The target was the bacterial molecular chaperone Skp.

Target sequence: MRHFLKVTLLAIILSAGSSTFAQTLKFGHIDSNKLLSIMPEKEQAQKQIQAAAAEYDAQIKAMREEYQTLVNSYVEKRETLSEAVRNNKEVEIQDLQNRMQQFDGFAQQELQKKQNELLKPIFDKASAAIKAVGAENGFIYVFDISTGVILFNSNNSVDVMPLVKTKLGIK

Starting nanobody (numbered sequentially, not by an antibody scheme): QLQLVESGGGLVQAGGSMRLSCAASGSFRFFRMGWHRQAPGKQRELVAAIRSGMTKYDDSVKGRFTISRDNTKNTVYLQMNSLKVEDTAVYYCARTLGFPGGDDYWGQGTQVTVSS

A model of the two together, with the target as the first chain:
Amino acid sequence: MRHFLKVTLLAIILSAGSSTFAQTLKFGHIDSNKLLSIMPEKEQAQKQIQAAAAEYDAQIKAMREEYQTLVNSYVEKRETLSEAVRNNKEVEIQDLQNRMQQFDGFAQQELQKKQNELLKPIFDKASAAIKAVGAENGFIYVFDISTGVILFNSNNSVDVMPLVKTKLGIK
Amino acid sequence: QLQLVESGGGLVQAGGSMRLSCAASGSFRFFRMGWHRQAPGKQRELVAAIRSGMTKYDDSVKGRFTISRDNTKNTVYLQMNSLKVEDTAVYYCARTLGFPGGDDYWGQGTQVTVSS
């Protein structure tokens, strides 16, 4: 009777110590690039960016057509024009070329700004979902494996992609 | 929805040349366009990219490959010279938002096979 109690108490102490030691660290990982690629908001952002780009491209094409028409007309008529008229036409051609270059630079900058403005909410939403999954499931860390700085993850690291997709309503 | 269609692939002998084309269904003037390749059993890798006249090449193809584009025809080209057997792969055209997370639109791919 008393020997069984001593063995039972020792087993309880050993079991308690083993359980505490075995459950101190829970790690997860996710490919954040993969997550972002399947988010519906990225598709919406692409549509808006493509529409703006098509508008700017159409304007550049129109200016290029105007430039070509102006140059062709000048070359055809140049030998019949006075020096003063030739100089004026050459200034007009140069001014149009300069405006085309300035608009191309402006359009590039505006599209890059639009890309950044549309992408930030998507990053914030993905980050918030990953953080929520991490907190709700008791993870110490959730590592982003998309950057290549994480060289190895074992099978003991939990891929949280399914949980994050569920949190975001992605099937 | 932007669609990309590659063409110009096929069989070529080592030391030969080939030009790939990528036709886009919409404007790409302001975007980064790229060629990627995937050899059998390997991961897809960037070969060349172009944005606003600036080009980038993988070290393995520098001096041999040239990326170019025609914004009027919405077409991107890859001129491949001095081809090697290790250039054998499926070649994909891509457009990117310049966003970590990969390119947003991909073509179906075109096979390039370099025989010795």
């Amino acid at each position: 009777m008393r020997h069984f109690l001593k063995v039972t108490l020792l087993a309880i102490i050993l079991s308690a110590g083993s359980s505490t030691f075995a459950q101190t660290l829970k790690f997860g990982h996710i490919d954040s690039n993969k997550l972002l690629s399947i988010m519906p908001e990225k598709e919406q952002a692409q549509k808006q960016i493509q529409a703006a780009a098509a508008e700017y491209d159409a304007q550049i094409k129109a200016m290029r057509e105007e430039y070509q028409t102006l140059v062709n007309s000048y070359v055809e008529k140049r030998e019949t024009l006075s020096e003063a008229v030739r100089n004026n036409k050459e200034v007009e051609i140069q001014d149009l070329q300069n405006r085309m270059q300035q608009f191309d630079g402006f359009a590039q900058q505006e599209l890059q700004k639009k890309q950044n403005e549309l992408l930030k909410p998507i990053f914030d939403k993905a980050s918030a979902a990953i953080k929520a999954v991490g907190a709700e499931n008791g993870f110490i860390y959730v590592f982003d494996i998309s950057t290549g700085v994480i060289l190895f993850n074992s099978n003991n690291s939990v891929d949280v992609m399914p949980l994050v997709k569920t949190k975001l309503g992605i099937k | 929805q932007l669609q990309l269609v590659e063409s110009g692939g096929g069989l070529v002998q080592a030391g030969g040349s080939m030009r790939l084309s990528c036709a886009a269904s919409g404007s790409f003037r302001f975007f980064r366009m790229g060629w990627h390749r995937q050899a059998p059993g390997k991961q897809r890798e960037l070969v060349a990219a172009i944005r606003s006249g600036m080009t980038k090449y993988d070290d393995s193809v520098k001096g041999r490959f040239t990326i170019s584009r025609d914004n009027t025809k919405n077409t991107v080209y890859l001129q491949m010279n001095s081809l090697k057997v290790e250039d054998t792969a499926v070649y994909y055209c891509a457009r990117t938002l310049g966003f970590p997370g990969g390119d947003d639109y991909w073509g179906q791919g075109t096979q390039v096979t370099v025989s010795s």

All structures and effects on binding here were computed, and none was tested experimentally.

Round 1 tried Arg51Ile in the binder's CDR2, where the arginine only grazed Skp's Gln108 and Gln115. With this substitution, predicted binding went down sharply, and the starting design remained the parent. The variant could not be placed reliably on the target. Such faint original contacts did not explain so large a loss.

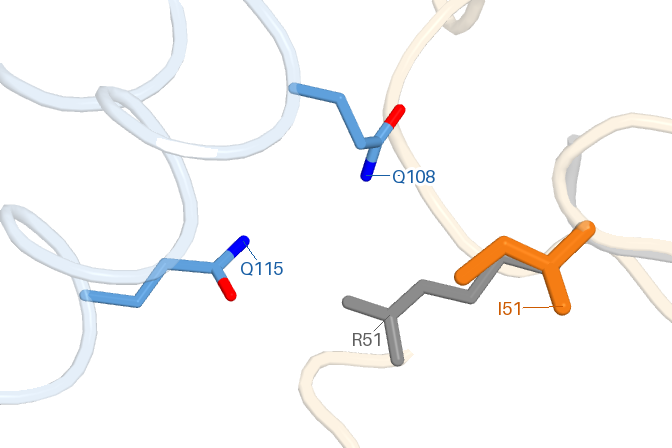
Arg51Ile overlaid on the parent's pose, with the old side chain gray, the new one orange, and target residues Gln108 and Gln115 blue. Here and below, any dashes link polar atoms that lie close in one sampled model; the description keeps to bonds found in a majority of the models.

Round 2 combined Leu97Tyr and Tyr105Lys in CDR3. Leu97 lay against the target's Gln46 and Ile49, while Tyr105 contacted and hydrogen-bonded to Gln46. The prediction for this pair was that binding was down. No dependable binding geometry emerged. A tyrosine may have been too bulky at 97, but its effect could not be separated from the change at 105.

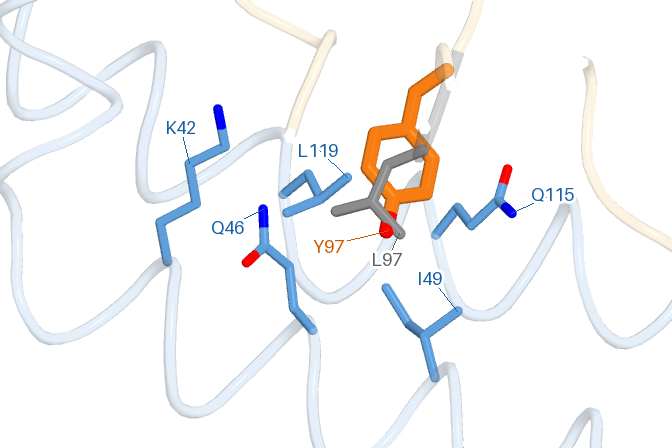
Leu97Tyr among target residues Lys42, Gln46, Ile49, Gln115 and Leu119.

Round 3 made Ser52Asn in CDR2, replacing a serine that hydrogen-bonded to Skp's Gln108. Against the target, this made for an essentially unchanged binder in the model, and the parent was kept. Asparagine bonded to the same glutamine, so either small polar side chain apparently served.

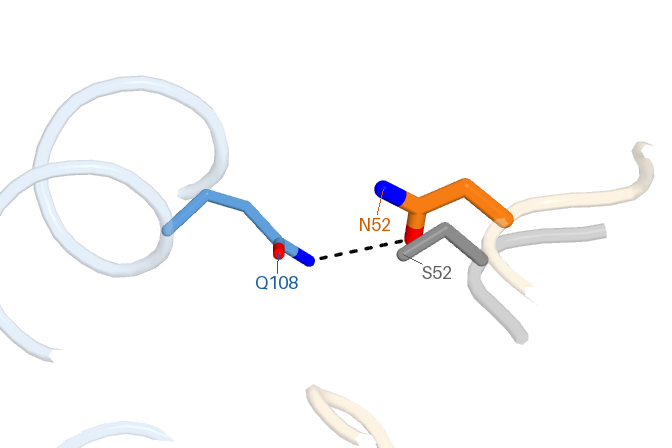
Ser52Asn beside the target's Gln108.

Round 4 paired Phe31Asn in CDR1 with Pro100Trp in CDR3. Phe31 rested on the target's Ile49 and Ala53, and Pro100 lightly brushed Asn33, Leu36 and Phe123. When the binder carried both, its predicted affinity fell steeply. The complex had no trustworthy arrangement. A polar amide would be a poor replacement for a ring on that nonpolar patch, and tryptophan could have distorted CDR3, so either might have been responsible.

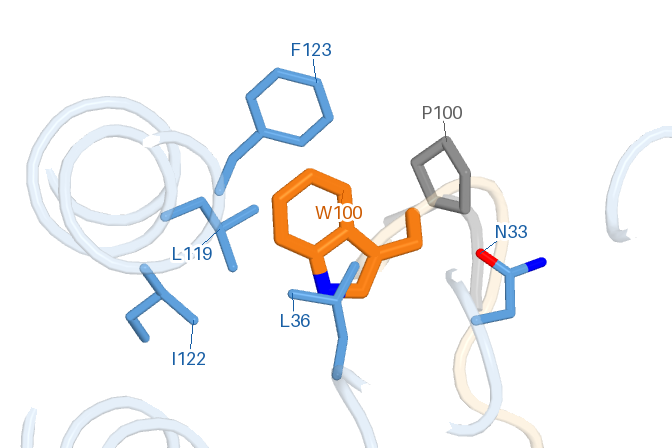
Pro100Trp with target residues Asn33, Leu36, Leu119, Ile122 and Phe123.

Round 5 introduced Phe30Leu and Leu97Phe. Phe30, in CDR1, nestled among Skp's helical residues Ala53, Tyr56, Asp57, Ile60, Ala107, Gln108 and Leu111, while Leu97 met Gln46 and Ile49. For this pair, computed binding was much lower, and the binder's placement was uncertain. Leucine may have underfilled the space around position 30, though the larger residue at 97 could also have hurt.

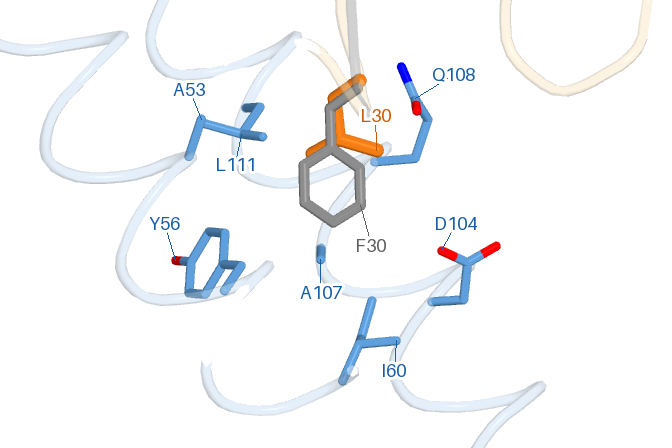
Phe30Leu overlaid on the parent's pose, with target residues including Tyr56, Ile60 and Leu111.

Round 6 tested Gly102Phe and Tyr105Arg in CDR3. Gly102 scarcely reached the target's Lys42, and Tyr105 leaned on Gln46 and hydrogen-bonded to it. In the model, this variant looked like a better binder than the parent, and it became the new parent. Phe102 packed against Skp's Leu36, Lys42 and Leu119, and the binder's Leu97 also reached Leu119, whereas Arg105 only skimmed Gln46. Covering nonpolar surface with a ring where there had been no side chain was the likeliest explanation, although the substitutions were not tested separately.

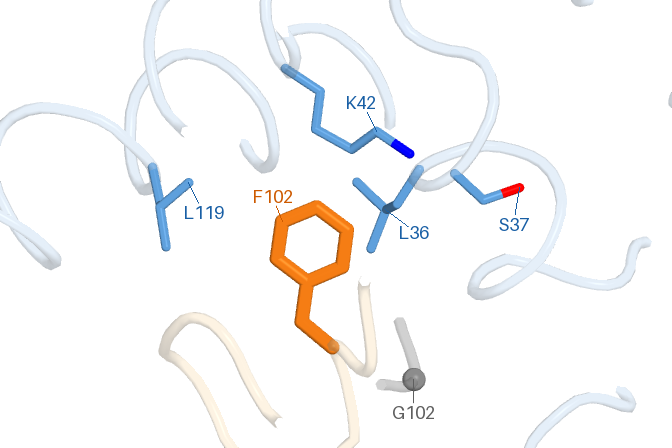
Gly102Phe near target residues Leu36, Ser37, Lys42 and Leu119, with the old binder overlaid on the new pose.

Round 7 applied Arg29Thr and Phe102Val. Arg29, in CDR1, lay against Skp's Asp57 and Ile60 and formed a salt bridge with Asp57, despite the nearby positive charge of Arg64. Phe102 covered the target's Leu36, Lys42 and Leu119. With these substitutions, predicted binding dropped a long way, and no convincing complex was obtained. Losing the salt bridge, shortening the hydrophobic side chain at 102, or both could account for it.

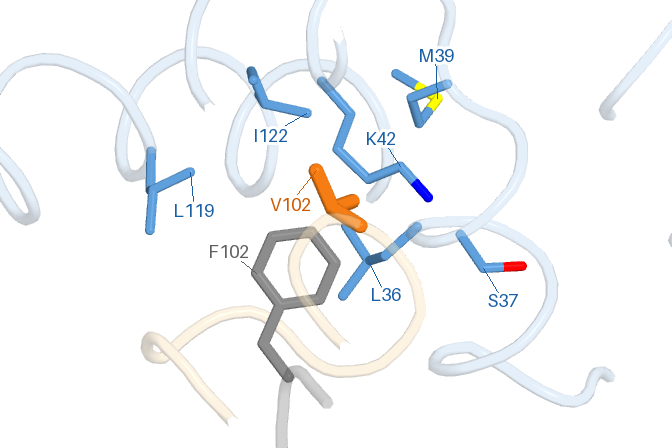
Phe102Val overlaid on the parent's pose, with target residues including Leu36, Lys42 and Leu119.

Round 8 brought in Thr96Leu and Arg105Tyr in CDR3. Thr96 had no persistent target contact, and Arg105 was at the edge of Skp's Gln46. The computed call was that binding was about flat, so neither was carried forward. Leu96 likewise stayed off the target, and Tyr105 only grazed Gln46. The binder's Phe102 and Asp104 picked up contacts while Leu97 lost some, which may have balanced out. The result hinted that the arginine had mattered little in round 6.

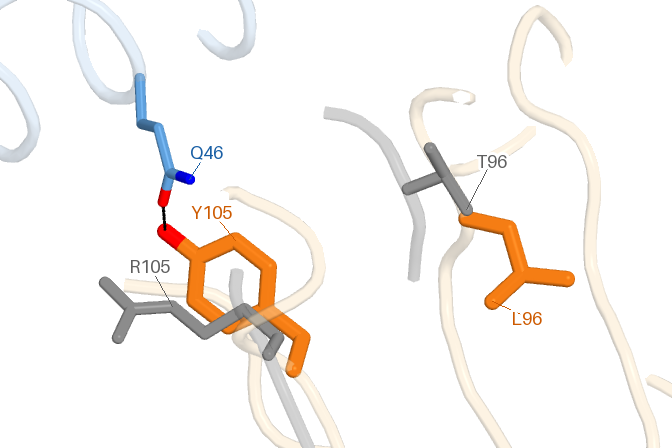
Arg105Tyr and Thr96Leu, shown with the target's Gln46.

Round 9 made Phe30Gly alone, removing the ring that sat among Skp's Tyr56, Ile60, Leu111 and their neighbors. This made for a far worse predicted binder, with no well-defined position on the target. Glycine presumably left the hydrophobic pocket empty and may also have loosened CDR1.

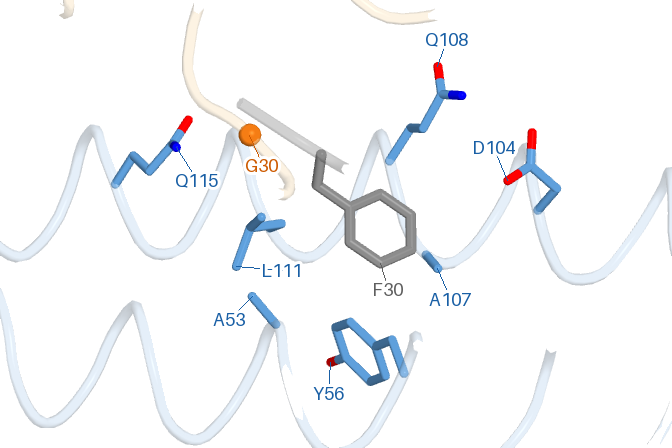
Phe30Gly overlaid on the parent's pose, with target residues including Ala53, Tyr56, Ala107 and Leu111.

Round 10 replaced the same ring in the same pocket through Phe30Ile. With isoleucine there, the binder's expected affinity fell heavily, and again no reliable complex resulted. Hydrophobicity alone therefore seemed insufficient, probably because a short, branched side chain lacks the reach and flat face of phenylalanine.

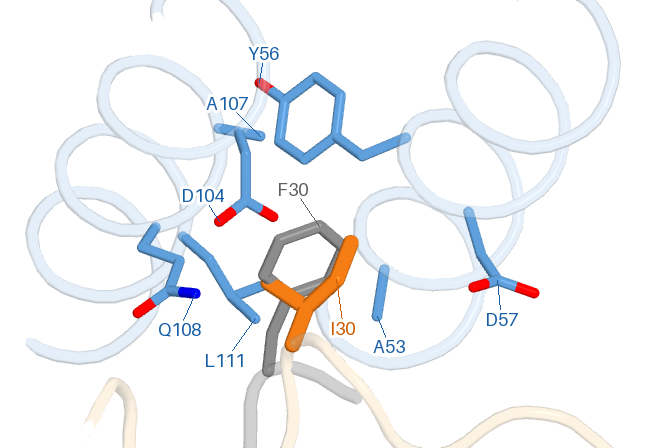
Phe30Ile with target residues including Ala53, Tyr56, Asp57 and Leu111.

Round 11 combined Arg95Asn and Phe102Tyr in CDR3. In this parent, Arg95 made only marginal contact with Skp's Gln50, while Phe102 lay on Leu36, Lys42 and Leu119. For these substitutions, modeled binding was far lower. Asn95 had no lasting contact, and Tyr102 sat against the target's Asn33 instead of the former patch. Packing also disappeared between the binder's Leu97 and Skp's Ile49, and between the binder's Asp104 and Skp's Gln46. The added hydroxyl may have been unwelcome on nonpolar surface, but losing the arginine could have mattered too.

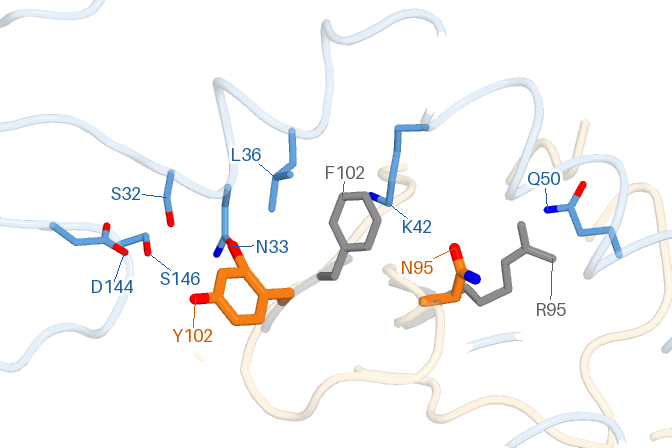
Phe102Tyr and Arg95Asn with target residues including Asn33, Leu36, Lys42 and Gln50.

Round 12 tried Phe31Leu and Phe99Leu. Phe31 contacted the target's Ile49 and Ala53, and Phe99, in CDR3, contacted Leu119. The variant looked like a much worse binder than the parent in the prediction, and its docking was unresolved. Since leucine is also nonpolar, at least one of these positions seemed to need the size or shape of a ring.

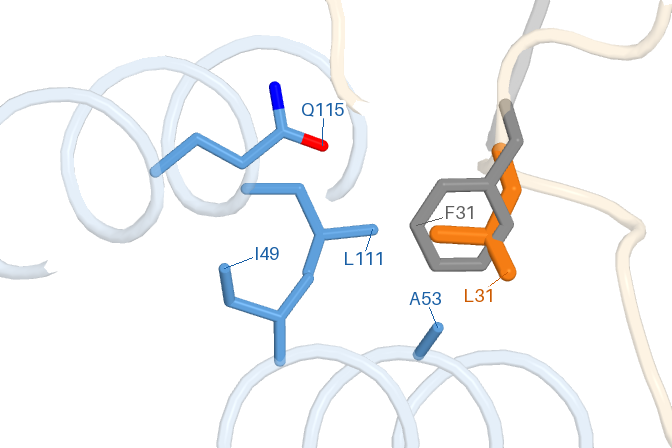
Phe31Leu with target residues Ile49, Ala53, Leu111 and Gln115.

Round 13 made Asp103Val, at a CDR3 position with no consistent target contact. With this substitution, predicted binding went up, and the variant became the parent. Val103 itself only brushed Skp's Ser37. Elsewhere, the binder's Phe31 reached the target's Gln115, Phe102 reached Asn33, and a backbone hydrogen bond to Gln115 passed from the binder's Leu97 to Gly98. The benefit was probably indirect, with the loss of a charge or the addition of a branched side chain helping the loop settle differently.

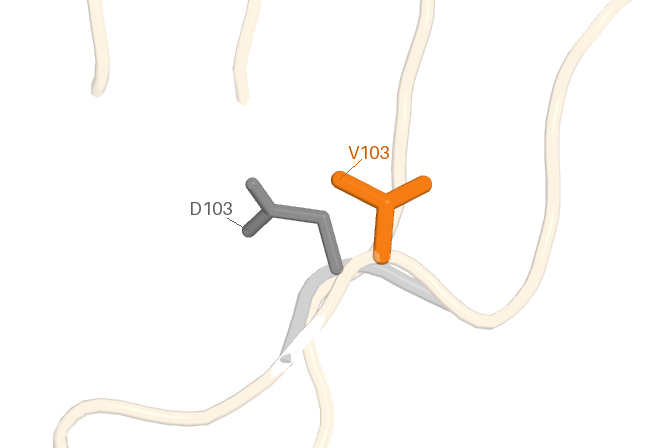
Asp103Val, with no target residue close enough to be drawn.

Round 14 paired Leu97Ser with Gly101Leu in CDR3. Leu97 rested against Skp's Gln46 and Ile49, and Gly101 just reached Asn33. The model's call was that binding was down by a wide margin. Ser97 only skimmed the target's Gln46 and Leu119, and Leu101 found no stable partner. The binder's Phe99 and Pro100 gained contacts, but Phe31 and Phe102 lost some. Serine probably gave up useful packing, and replacing the flexible glycine may have reshaped the loop.

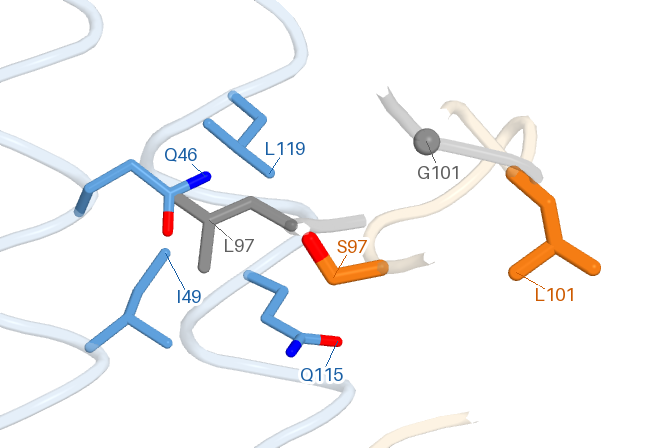
Leu97Ser and Gly101Leu with target residues Gln46, Ile49, Gln115 and Leu119.

Round 15 tested Phe28Ile in CDR1 and Thr96Phe in CDR3, where neither original residue touched the target consistently. Together they made for a better predicted binder, and both were carried forward. The new side chains also lacked steady contacts. However, the binder's Phe31 now packed against Skp's Gln50 rather than Gln115, and Arg95 hydrogen-bonded to Skp's Gln46. The binder's Asp104 traded its hydrogen bond to that glutamine for a salt bridge with the target's Lys42. Altered packing within the nanobody may have repositioned the loops, though neither substitution could be credited alone.

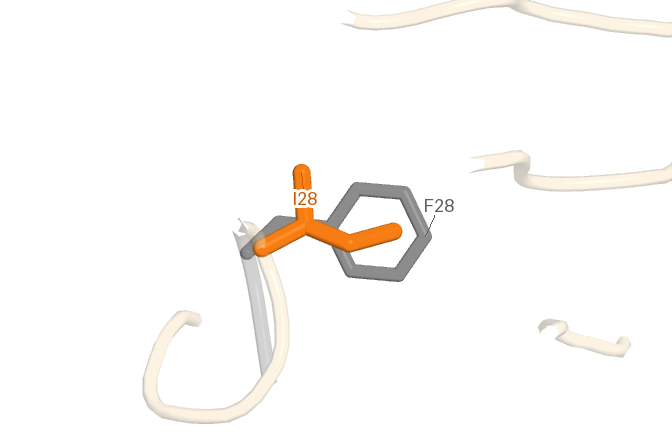
Phe28Ile, with no target residue near enough to appear.

Round 16 introduced Phe30Trp and Leu97Phe. Phe30 occupied its pocket by Skp's Tyr56, Ile60 and Leu111, and Leu97 lay against Gln46. When the binder carried this pair, its computed affinity fell far below the parent's. Trp30 hydrogen-bonded to the target's own Asp104 and, through its backbone, to Gln108, but no longer packed against Ala53 or Ile60. Phe97 met Skp's Ala45, Ile49, Gln115 and Leu119. The binder's Arg51 and Arg105 gained hydrogen bonds, while Arg95 lost its bond to Gln46 and Arg29 its packing against Asp57. The larger rings may have displaced interactions worth more than those they added.

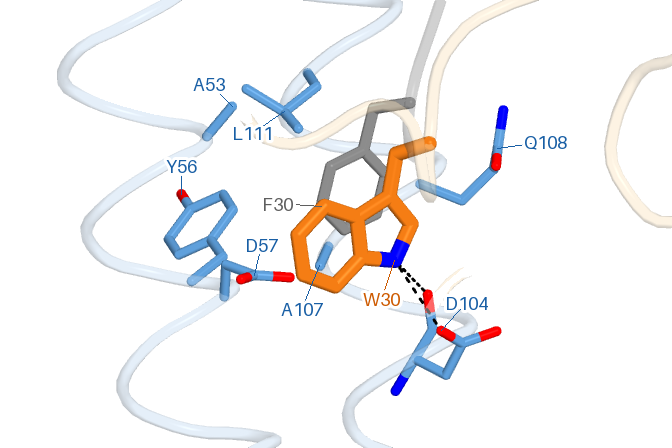
Phe30Trp with target residues including Tyr56, Asp57, Asp104, Gln108 and Leu111.

Round 17 combined Leu97Phe with Val103Pro. Leu97 contacted Skp's Gln46, and Val103 lightly touched Ser37. For this pair, predicted binding was much lower, and the parent stayed. Pro103 still grazed Ser37, and Phe97 spread across the target's Lys42, Ala45, Ile49, Gln115 and Leu119. Meanwhile, the binder's Arg95, Phe99 and Phe102 lost their respective interactions with Skp's Gln46, Gln115 and Phe123. A ring at 97 may have crowded its neighbors, or proline may have constrained the loop unfavorably.

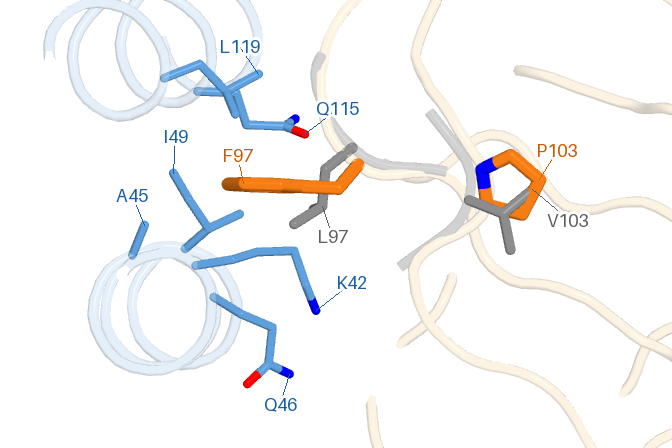
Leu97Phe and Val103Pro with target residues including Lys42, Gln46, Ile49 and Leu119.

The best design overall was the round 15 variant, carrying Phe28Ile, Thr96Phe, Gly102Phe, Asp103Val and Tyr105Arg. It was predicted to bind far better than the start, and its interface was modeled with confidence.

Final sequence: QLQLVESGGGLVQAGGSMRLSCAASGSIRFFRMGWHRQAPGKQRELVAAIRSGMTKYDDSVKGRFTISRDNTKNTVYLQMNSLKVEDTAVYYCARFLGFPGFVDRWGQGTQVTVSS

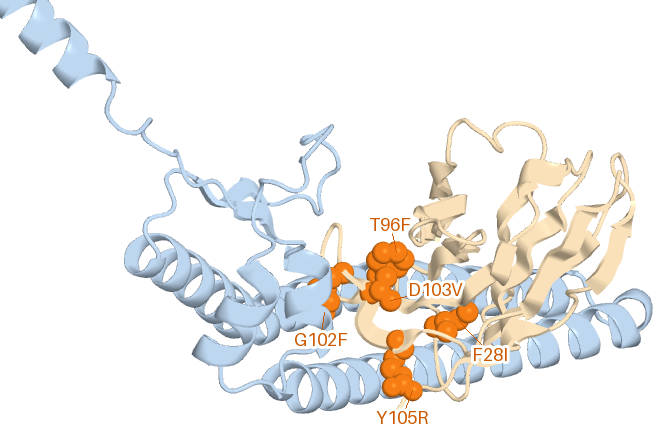
The whole final complex, with Skp pale blue, the nanobody pale orange, and side chains that differ from the start as orange spheres.

Taken together, the predictions favored phenylalanines fitted against Skp's helices, with polar interactions around them. The clearest case was the binder's Phe30, in the pocket lined by the target's Ala53, Tyr56, Ile60, Ala107 and Leu111. Glycine and isoleucine each fared badly there, as did pairs containing leucine or tryptophan. In CDR3, Phe102 covered another patch around Skp's Leu36, Leu119 and Phe123. Phe31 lay on the target's Ile49, Gln50 and Ala53, and Phe99 on Gln112 and Gln115, although the evidence for these three rings came from paired substitutions.

Around them, the favored binder placed Ser27 and a positive Arg29 against Skp's Asp57, a negative Asp104 against Skp's Lys42, and Arg95 within hydrogen-bonding reach of Skp's Gln46 and Gln50. The predictions also preferred valine over aspartate at binder position 103, and Ile28 together with Phe96, apparently as support for the loops. They favored keeping Arg51 and a medium-sized Leu97, since every variant with a ring or serine at 97 did worse, though always alongside another substitution. The changes to avoid, on these predictions, were shrinking the interface rings, making them more polar, or adding bulk that gained new contacts at the expense of existing ones.